# Side-chain swaps in a minibinder against a Paenibacillus DUF309 protein

The site on this target, a DUF309 domain-containing protein from Paenibacillus, poses a problem of mixed chemistry. Its helices present acidic side chains, several histidines and a few nonpolar groups. A binder has to displace water from such a surface without leaving charged or polar atoms short of partners.

Target sequence: MGTDHAYDERFVHFVVLFNVDEDYFECHEVMEELWLEEGRNVLYQGLLQAAVGLHHFRNDNFSGAVKLFTQAENKLVHYPDELMGLDLKQLRADIGQSLAPLRAWQERGAASSGEAPPAFAPFRLVVLDVRLRELAKALAEIPFEIRLHGED

Starting 65-residue minibinder: SEFADRVMEEVKRAGLSKNELRRLIREAARMYRRTGNPDYKELKKALVNYFMMVFGIDDLHEDQQ

Backbone model:
């Protein structure tokens, strides 16, 4: 990790996985590595929980989605609206827009009654910092199968 | 799919480690991207669901903050 760039390349990779690939499992894997190395940084934990919430939602695990979106919301609410080159205000709003209907649907017991769950509608990280946007664009030009995390 | 079901029967029986399962998930993802074969898409989905269920990573992250 060089001292001549503003962003850890795993953070940049997380942004690309989230926004371009919509591969929320790999979002978790790459951010977990960064989170552990950065002293279990609560911001990174909140970001990965948003990704895991989307994973669960897409895979019809609605209780998991509610749990993880709630945890992400509880962590992200304490941070500035703009941080790490991201619009966290928009991210919190997007999480809330997914979480509120899911929570209401679940609290009504709607799964038991056969009511359709809210439709999956993925949201994206809004990148405000030009340098982060440029790094993410450059990384996204590498094919997914090549830039996929390579351990094991 | 029948392919994914057969592989998952083997995976569940084998009792794979976390790293072994990661390897399979990534291979399925790569195979889907290279071939477009929906069997690999379904296999990746099944493997990820199993990984999340067995290793309980949601609760682990709460405990480690």
């Amino acid at each position: 990790m060089g001292t001549d760039h503003a962003y850890d390349e795993r953070f940049v990779h997380f942004v690309v996985l989230f926004n371009v690939d919509e591969d929320y499992f790999e979002c978790h894997e790459v951010m977990e590595e960064l989170w552990l190395e950065e002293g279990r940084n609560v911001l990174y934990q909140g970001l990965l929980q948003a990704a895991v919430g989307l994973h669960h939602f897409r895979n019809d695990n609605f209780s998991g989605a509610v749990k993880l979106f709630t945890q992400a919301e509880n962590k992200l609410v304490h941070y500035p609206d703009e941080l790490m080159g991201l619009d966290l205000k928009q991210l919190r709003a997007d999480i809330g827009q997914s979480l509120a209907p899911l929570r209401a649907w679940q609290e009504r017991g709607a799964a038991s009654s056969g009511e359709a769950p809210p439709a999956f509608a993925p949201f994206r990280l809004v990148v405000l910092d030009v340098r982060l946007r440029e790094l993410a664009k450059a990384l996204a030009e590498i094919p997914f199968e090549i830039r996929l995390h390579g351990e094991d | 799919s029948e392919f994914a079901d057969r592989v998952m029967e083997e995976v569940k029986r084998a009792g794979l480690s976390k790293n072994e399962l990661r390897r399979l998930i990534r291979e399925a993802a790569r195979m889907y991207r290279r071939t477009g074969n929906p069997d690999y898409k379904e296999l990746k989905k099944a493997l990820v669901n199993y990984f999340m269920m067995v290793f309980g990573i949601d609760d682990l992250h709460e405990d480690q903050q």

All structures and effects on binding described here are computed predictions, not laboratory measurements.

In the starting model, binder helix 2 forms salt bridges from Arg22 to target Glu29 and Glu32, and from Arg26 to target Glu26 and Glu151. Binder Ile25, also on helix 2, joins Val48, Phe51 and Met52 of helix 3 around target Phe25. Binder Lys44 pairs with target Asp23, and binder Gln64 rests against target Trp35.

## Trial 1: R26K/N49M

With R26K/N49M, predicted affinity falls relative to the starting design. Binder Arg26 originally bridges target Glu26 and Glu151, while binder Asn49 only grazes target His55 and Asn59. The variant has no reliable placement on the target. Lysine may span two carboxylates less well than arginine, but either swap could be responsible.

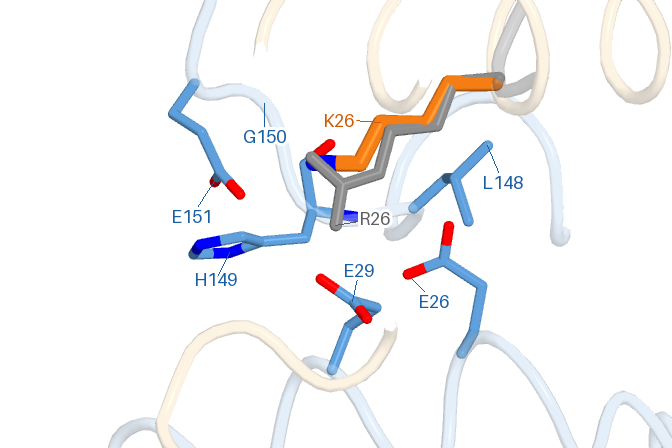
R26K overlaid on the earlier pose, with the old side chain gray, the new one orange and target residues, including Glu26 and Glu151, blue. Each close-up shows one of several predicted models, with close polar atoms joined by dashes; the description keeps to bonds found in a majority of the models.

## Trial 2: N49I

N49I is predicted to impair binding. It replaces a polar amide near target His55 and Asn59 with a branched hydrocarbon, and the binder's position becomes uncertain. These polar neighbours may prefer a hydrogen-bonding partner, even where contact is light.

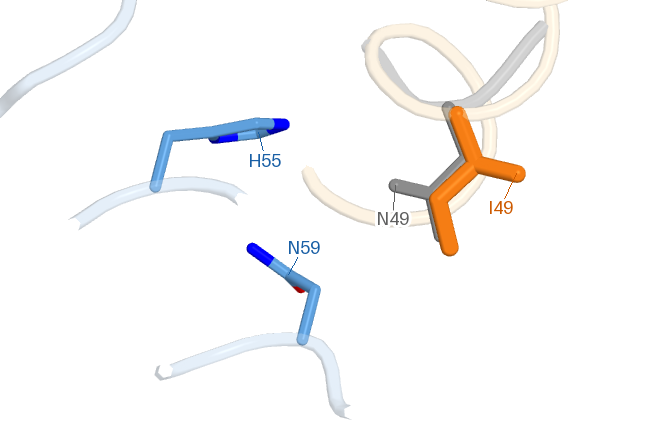
N49I superimposed on the earlier pose beside target His55 and Asn59.

## Trial 3: I25Y/I57Y

The double swap I25Y/I57Y gives a predicted loss. In the starting design, binder Ile25 lies against target Phe25, whereas binder Ile57 has no consistent partner. No dependable complex emerges with the tyrosines. A larger ring could crowd Phe25, although the two effects cannot be separated.

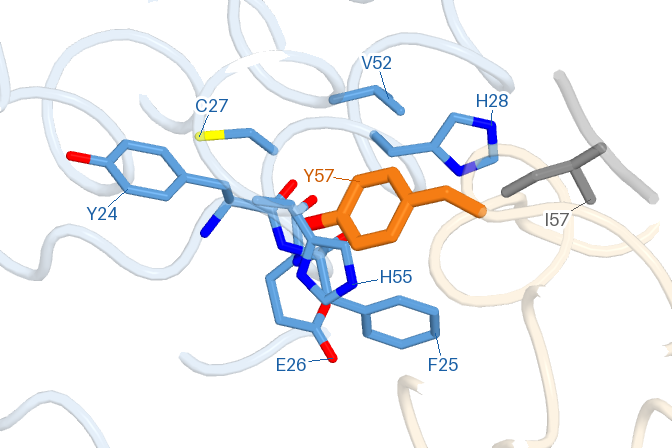
I57Y mapped onto the earlier pose, with target Phe25, His28, Val52 and His55.

## Trial 4: R30H

The R30H variant is predicted to bind more weakly. Arg30, on binder helix 2, makes no lasting contact with the target, and the histidine variant cannot be placed with confidence. The contacts do not explain this loss.

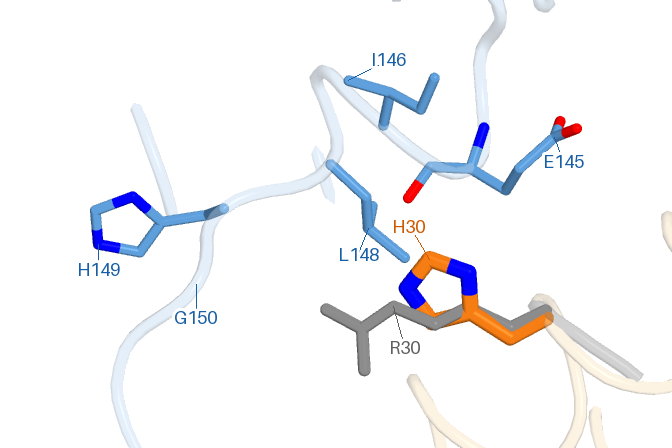
R30H overlaid on the earlier pose, with target Glu145, Leu148 and His149.

## Trial 5: F51M

F51M leaves predicted affinity essentially unchanged, and the swap is not kept. Methionine at binder position 51 leans on target Phe25 as phenylalanine does. Elsewhere, binder Asn49 gains a hydrogen bond to target His55, and binder Ile57 reaches target Leu68, without net benefit. A flexible nonpolar chain apparently can stand in for the ring.

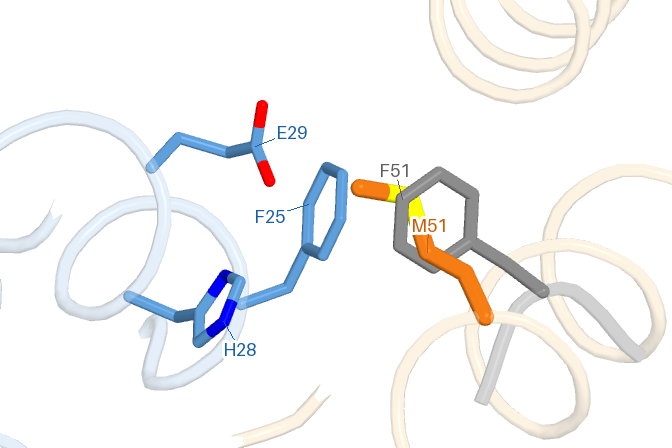
F51M beside target Phe25, His28 and Glu29.

## Trial 6: R22M

The modelled interface deteriorates with R22M. Binder Arg22 forms salt bridges with target Glu29 and Glu32, which uncharged methionine cannot do, and the variant lacks a well-defined binding mode. The positive charge probably helps to locate helix 2 over these acids.

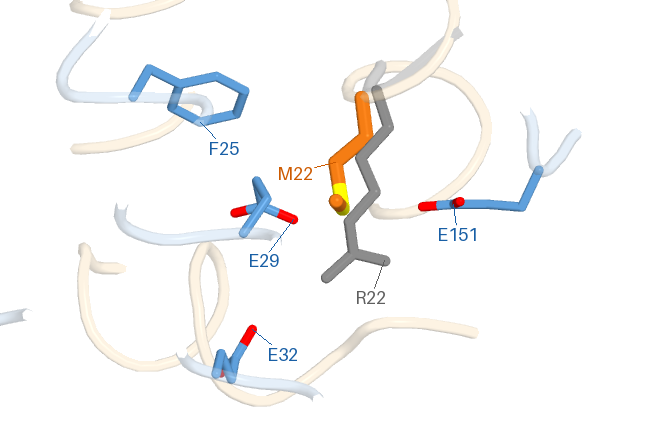
R22M laid over the earlier pose near target Glu29 and Glu32.

## Trial 7: R26Q/H61W

Predicted affinity falls with R26Q/H61W. Glutamine removes the charge that binder Arg26 offers target Glu26 and Glu151, and tryptophan adds bulk where binder His61 only brushes target Gln45. The new arrangement is too uncertain to interpret. Lost salt bridges are a plausible cause, but the tryptophan may also contribute.

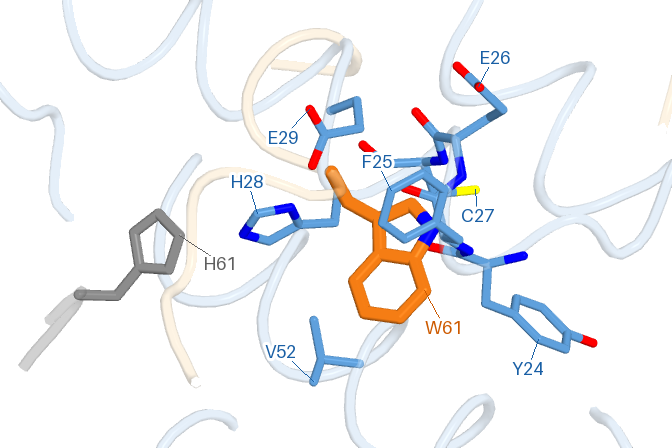
H61W superimposed on the earlier pose, with target Phe25, His28 and Glu29.

## Trial 8: I25R/K45D

Together, I25R/K45D are predicted to impair binding. The first swap puts a charge where binder Ile25 meets target Phe25, and the second reverses the charge of binder Lys45, which has no stable target contact. The variant finds no clear position. Both replacements of Ile25 are consistent with a preference for a compact nonpolar group, though neither is tested alone.

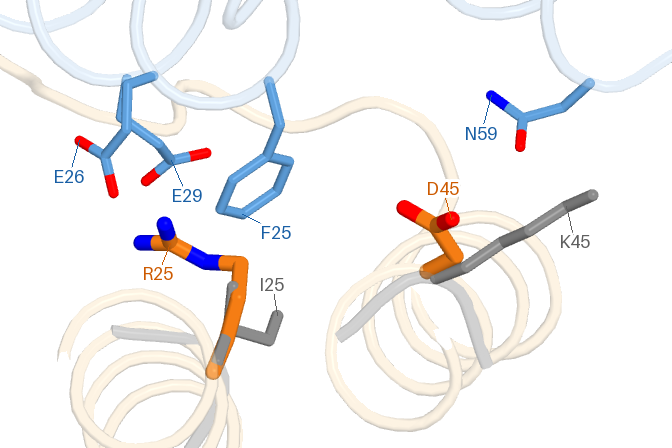
I25R/K45D mapped onto the earlier pose, with target Phe25, Glu26, Glu29 and Asn59.

## Trial 9: H61Y

A predicted loss follows H61Y. Binder His61 has only marginal contact with target Gln45, and the tyrosine variant yields no trustworthy geometry, so the cause is unclear. The result does caution against blaming trial 7 on R26Q alone.

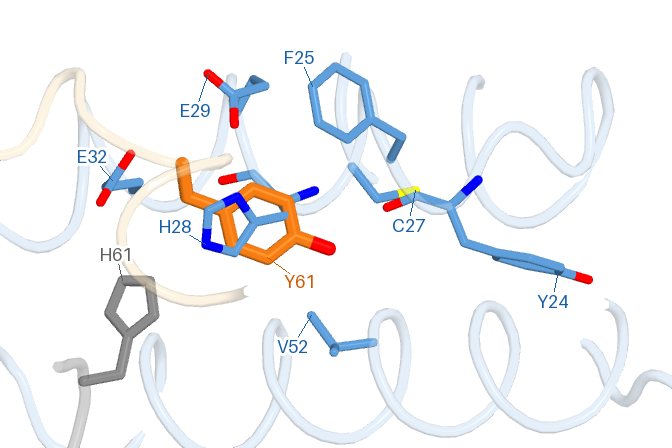
H61Y overlaid on the earlier pose, with target Phe25, His28 and Glu32.

## Trial 10: R26L/Q65I

With R26L/Q65I, the binder is predicted to bind more weakly, and the starting design remains the best design so far. Leucine cannot preserve the salt bridges to target Glu26 and Glu151. Isoleucine replaces the binder's terminal Gln65, which skims target Gln45 and Lys75. The variant's placement is unresolved. Every Arg26 replacement accompanies a loss, but always alongside a second swap.

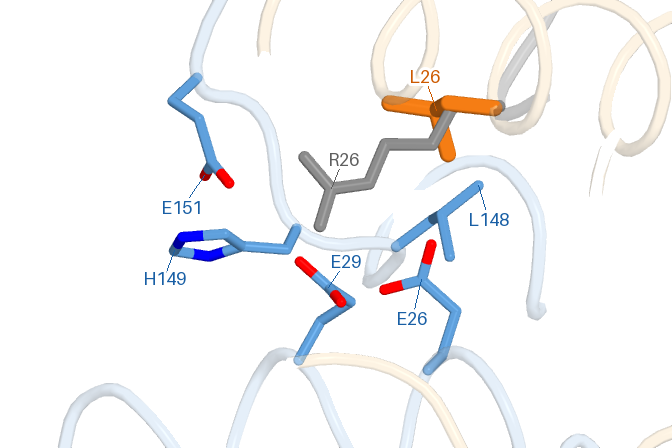
R26L laid over the earlier pose near target Glu26, Glu29 and Glu151.

## Trial 11: M52L

With M52L, predicted affinity rises, and the variant becomes the best design so far. Binder Met52 contacts target Phe25, Val52 and His55; leucine keeps these partners and adds target His28. The binder also shifts on the target, and its Asn49 gains a hydrogen bond to target His55. Leucine is shorter and less flexible than methionine, and its forked tip may fit more snugly among these rings and let helix 3 settle.

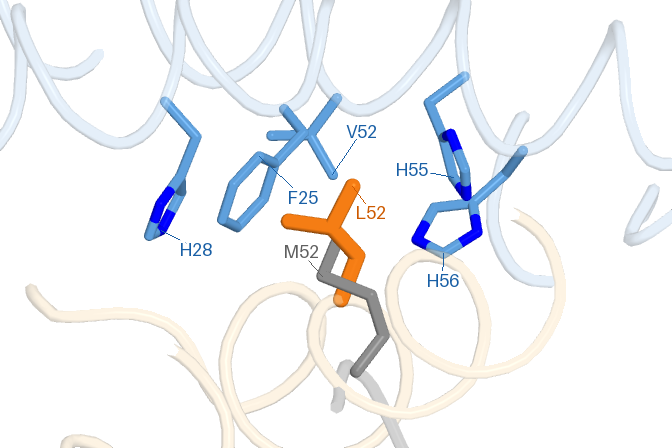
M52L among target Phe25, His28, Val52, His55 and His56.

## Trial 12: L52S

L52S causes a large predicted loss relative to the M52L design, so leucine stays. Binder Leu52 sits against target Phe25, His28, Val52 and His55, whereas the serine variant has no credible docking arrangement. A small hydroxyl-bearing side chain probably leaves this central space unfilled and sacrifices nonpolar burial.

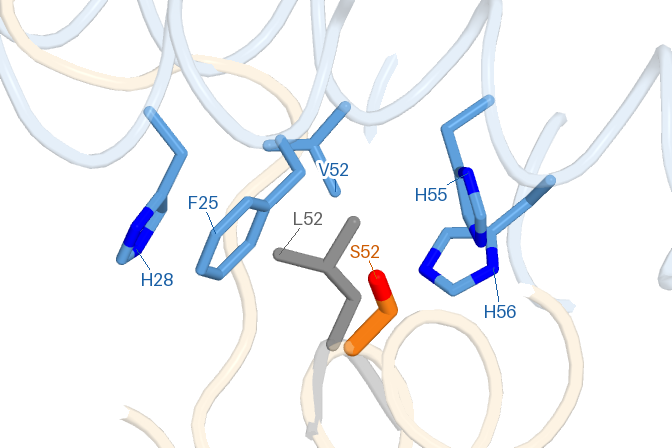
L52S superimposed on the earlier pose among target Phe25, His28, Val52 and His55.

## Trial 13: G56V/I57L

The modelled interface improves with G56V/I57L, and both swaps are carried forward with M52L. Binder Gly56 scarcely reaches target Val52 and Leu68, whereas valine presses against target His28 and Val52. In the M52L design, binder Ile57 contacts target His56 and Lys67, with a backbone hydrogen bond to the latter. Leucine instead lies against target Gly64, Lys67 and Leu68.

Valine may fill space that glycine leaves open, while leucine may benefit from the close approach that target Gly64 allows. Neither can be credited separately.

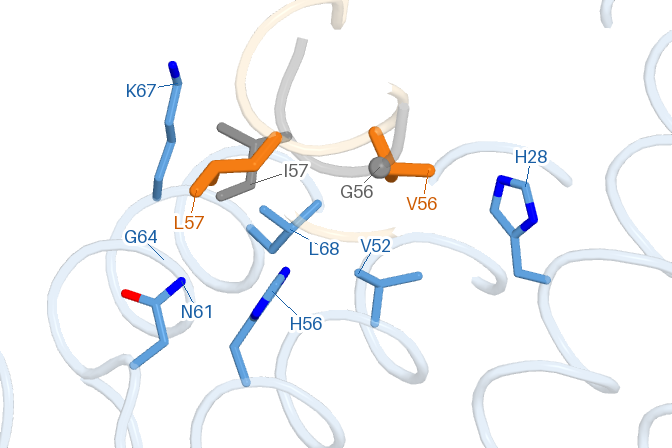
G56V/I57L with target His28, Val52, Gly64, Lys67 and Leu68.

## Trial 14: F51R

Predicted affinity falls sharply with F51R. In the best design so far, binder Phe51 contacts target Phe25 and His28; with arginine, no reliable complex is predicted. Since methionine is tolerated here in the starting design, the likely problem is a charge in a nonpolar contact, more than the missing ring.

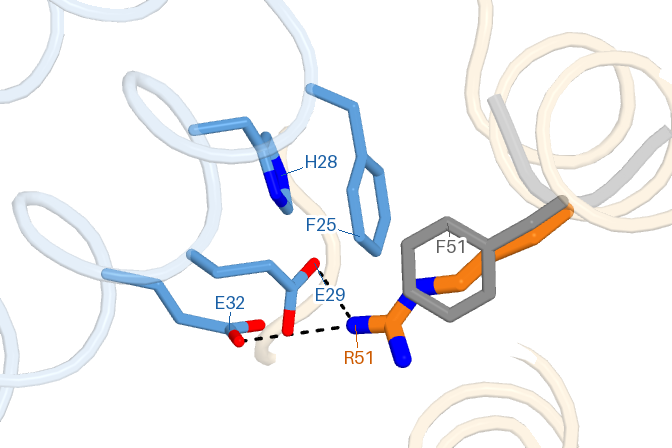
F51R with target Phe25, His28, Glu29 and Glu32.

## Trial 15: R22E

R22E is predicted to impair binding and is not kept. Binder Glu22 still touches target Glu29, but the arginine's salt bridges to Glu29 and Glu32 give way to closely spaced negative charges. The binder moves: its Val56 loses target His28, its Leu57 leaves target Gly64 and Lys67 for Glu32 and Trp35, and its Met53 meets target His56. Repulsion at helix 2 thus appears to disturb the packing of helix 3 as well.

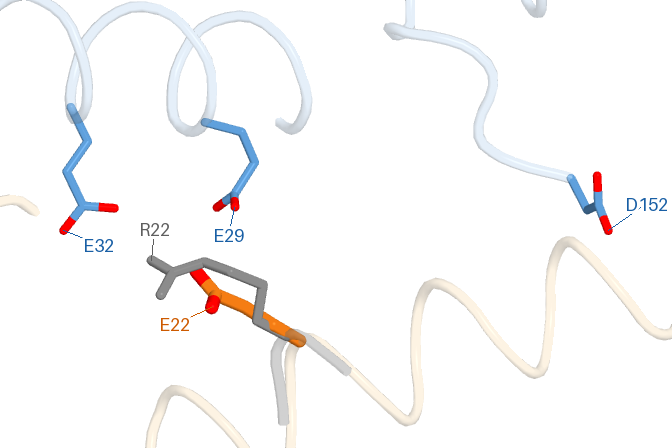
R22E with target Glu29, Glu32 and Asp152.

## Trial 16: N49L

The N49L variant is predicted to bind much more weakly than the best design so far. Binder Asn49 forms a hydrogen bond with target His55 that leucine's side chain cannot make, and the variant's orientation is uncertain. Isoleucine and methionine also accompany losses here, the latter in a double swap, suggesting that this position needs its polar group.

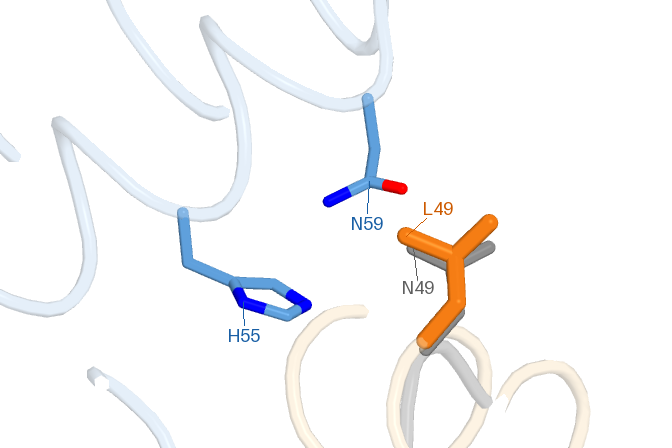
N49L beside target His55 and Asn59.

## Trial 17: L52I

With L52I, the modelled interface deteriorates markedly. Binder Leu52 contacts target His28, Val52 and His55 and makes a backbone hydrogen bond to target His56, while the isoleucine variant has no settled placement. The two side chains are isomers, but isoleucine branches next to the backbone. Shape therefore seems to matter as well as hydrophobicity, with leucine fitting better than either isoleucine or unbranched methionine.

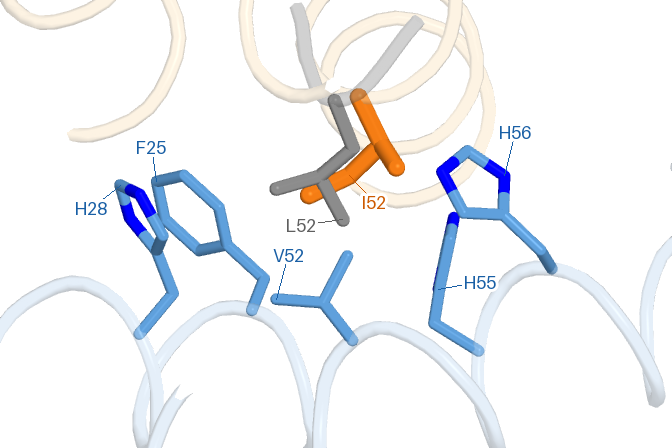
L52I among target Phe25, His28, Val52, His55 and His56.

## Trial 18: M53I

M53I brings a predicted gain and joins the best design so far. Methionine and isoleucine at binder position 53 both only graze target His56 and Asn61, so local contacts do not explain the result. Farther along the chain, binder Leu60 gains contact with target Leu68. The swap may act indirectly, by adjusting how helix 3 sits.

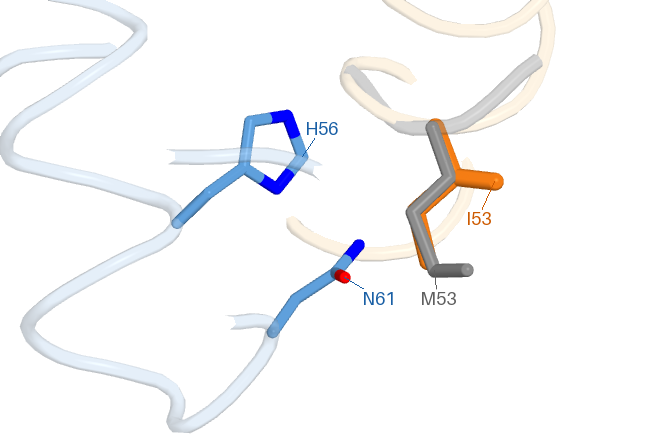
M53I near target His56 and Asn61.

## Trial 19: R22E/R33K

R22E/R33K produces a large predicted loss, and neither swap is kept. Binder Glu22 again places a like charge near target Glu29 and Glu32. Binder Arg33 contacts target Glu145 and forms a salt bridge with Asp152, but lysine retains only the Glu145 contact. A new salt bridge from binder Arg26 to target Glu29 does not compensate. Lysine's shorter reach may add to the cost of R22E, although the parent design differs from that of trial 15.

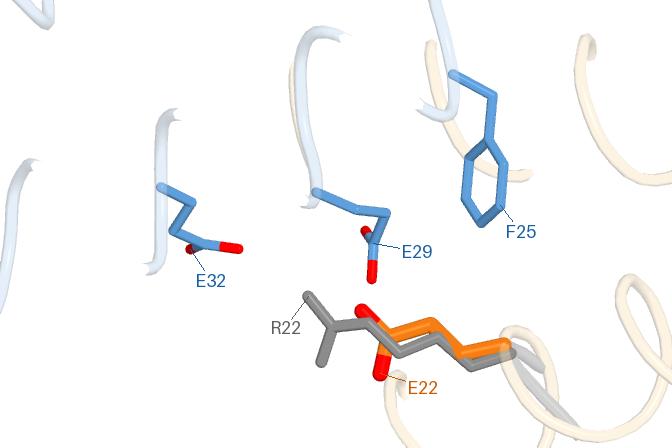
R22E with target Phe25, Glu29 and Glu32.

## The design carrying M52L/M53I/G56V/L57

The best design overall comes from trial 18 and carries M52L/M53I/G56V/I57L, all on helix 3. It is predicted to bind far more tightly than the starting design, and its interface is modelled with confidence.

Final sequence: SEFADRVMEEVKRAGLSKNELRRLIREAARMYRRTGNPDYKELKKALVNYFLIVFVLDDLHEDQQ

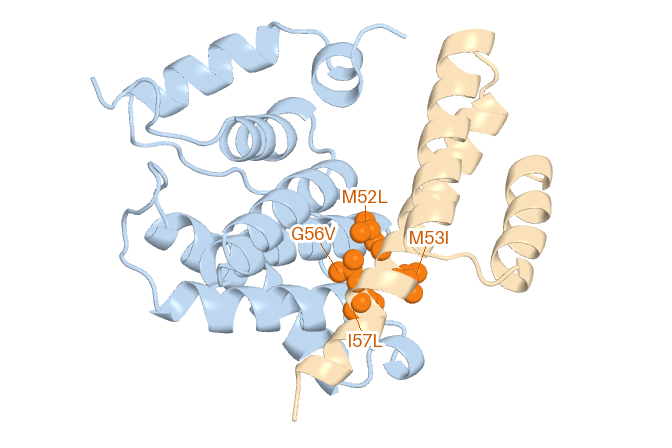
The whole final complex, with the target pale blue, the binder pale orange and the side chains changed by M52L/M53I/G56V/I57L as orange spheres.

## What this target wants from a binder

The predictions favor a closely fitted nonpolar face on binder helix 3. Leu52 is central, lying against target Phe25, His28, Val52 and His55. Binder Ile25, Val48 and Phe51 also surround target Phe25, with methionine tolerated at position 51 in the starting design. Binder Val56 and Leu57, favored as a pair, extend this face toward target Lys67 and Leu68, where binder Leu60 also rests. Isoleucine is preferred to methionine at position 53 despite little direct contact.

Around that face, the predictions favor complementary polar groups: binder Asn49 to form a hydrogen bond with target His55, and binder Arg22 to pair with target Glu29 and Glu32. Binder Lys18 and Arg33 add salt bridges to target Glu32 and Asp152, respectively, although their separate contributions are untested.

The changes predicted to be harmful are removing or reversing the charge at binder position 22, placing a hydrocarbon at 49, introducing arginine at 51, and making 52 small and polar or branched next to the backbone. R30H and H61Y also give predicted losses, so sparse contact with the target does not mean that a position is free to change.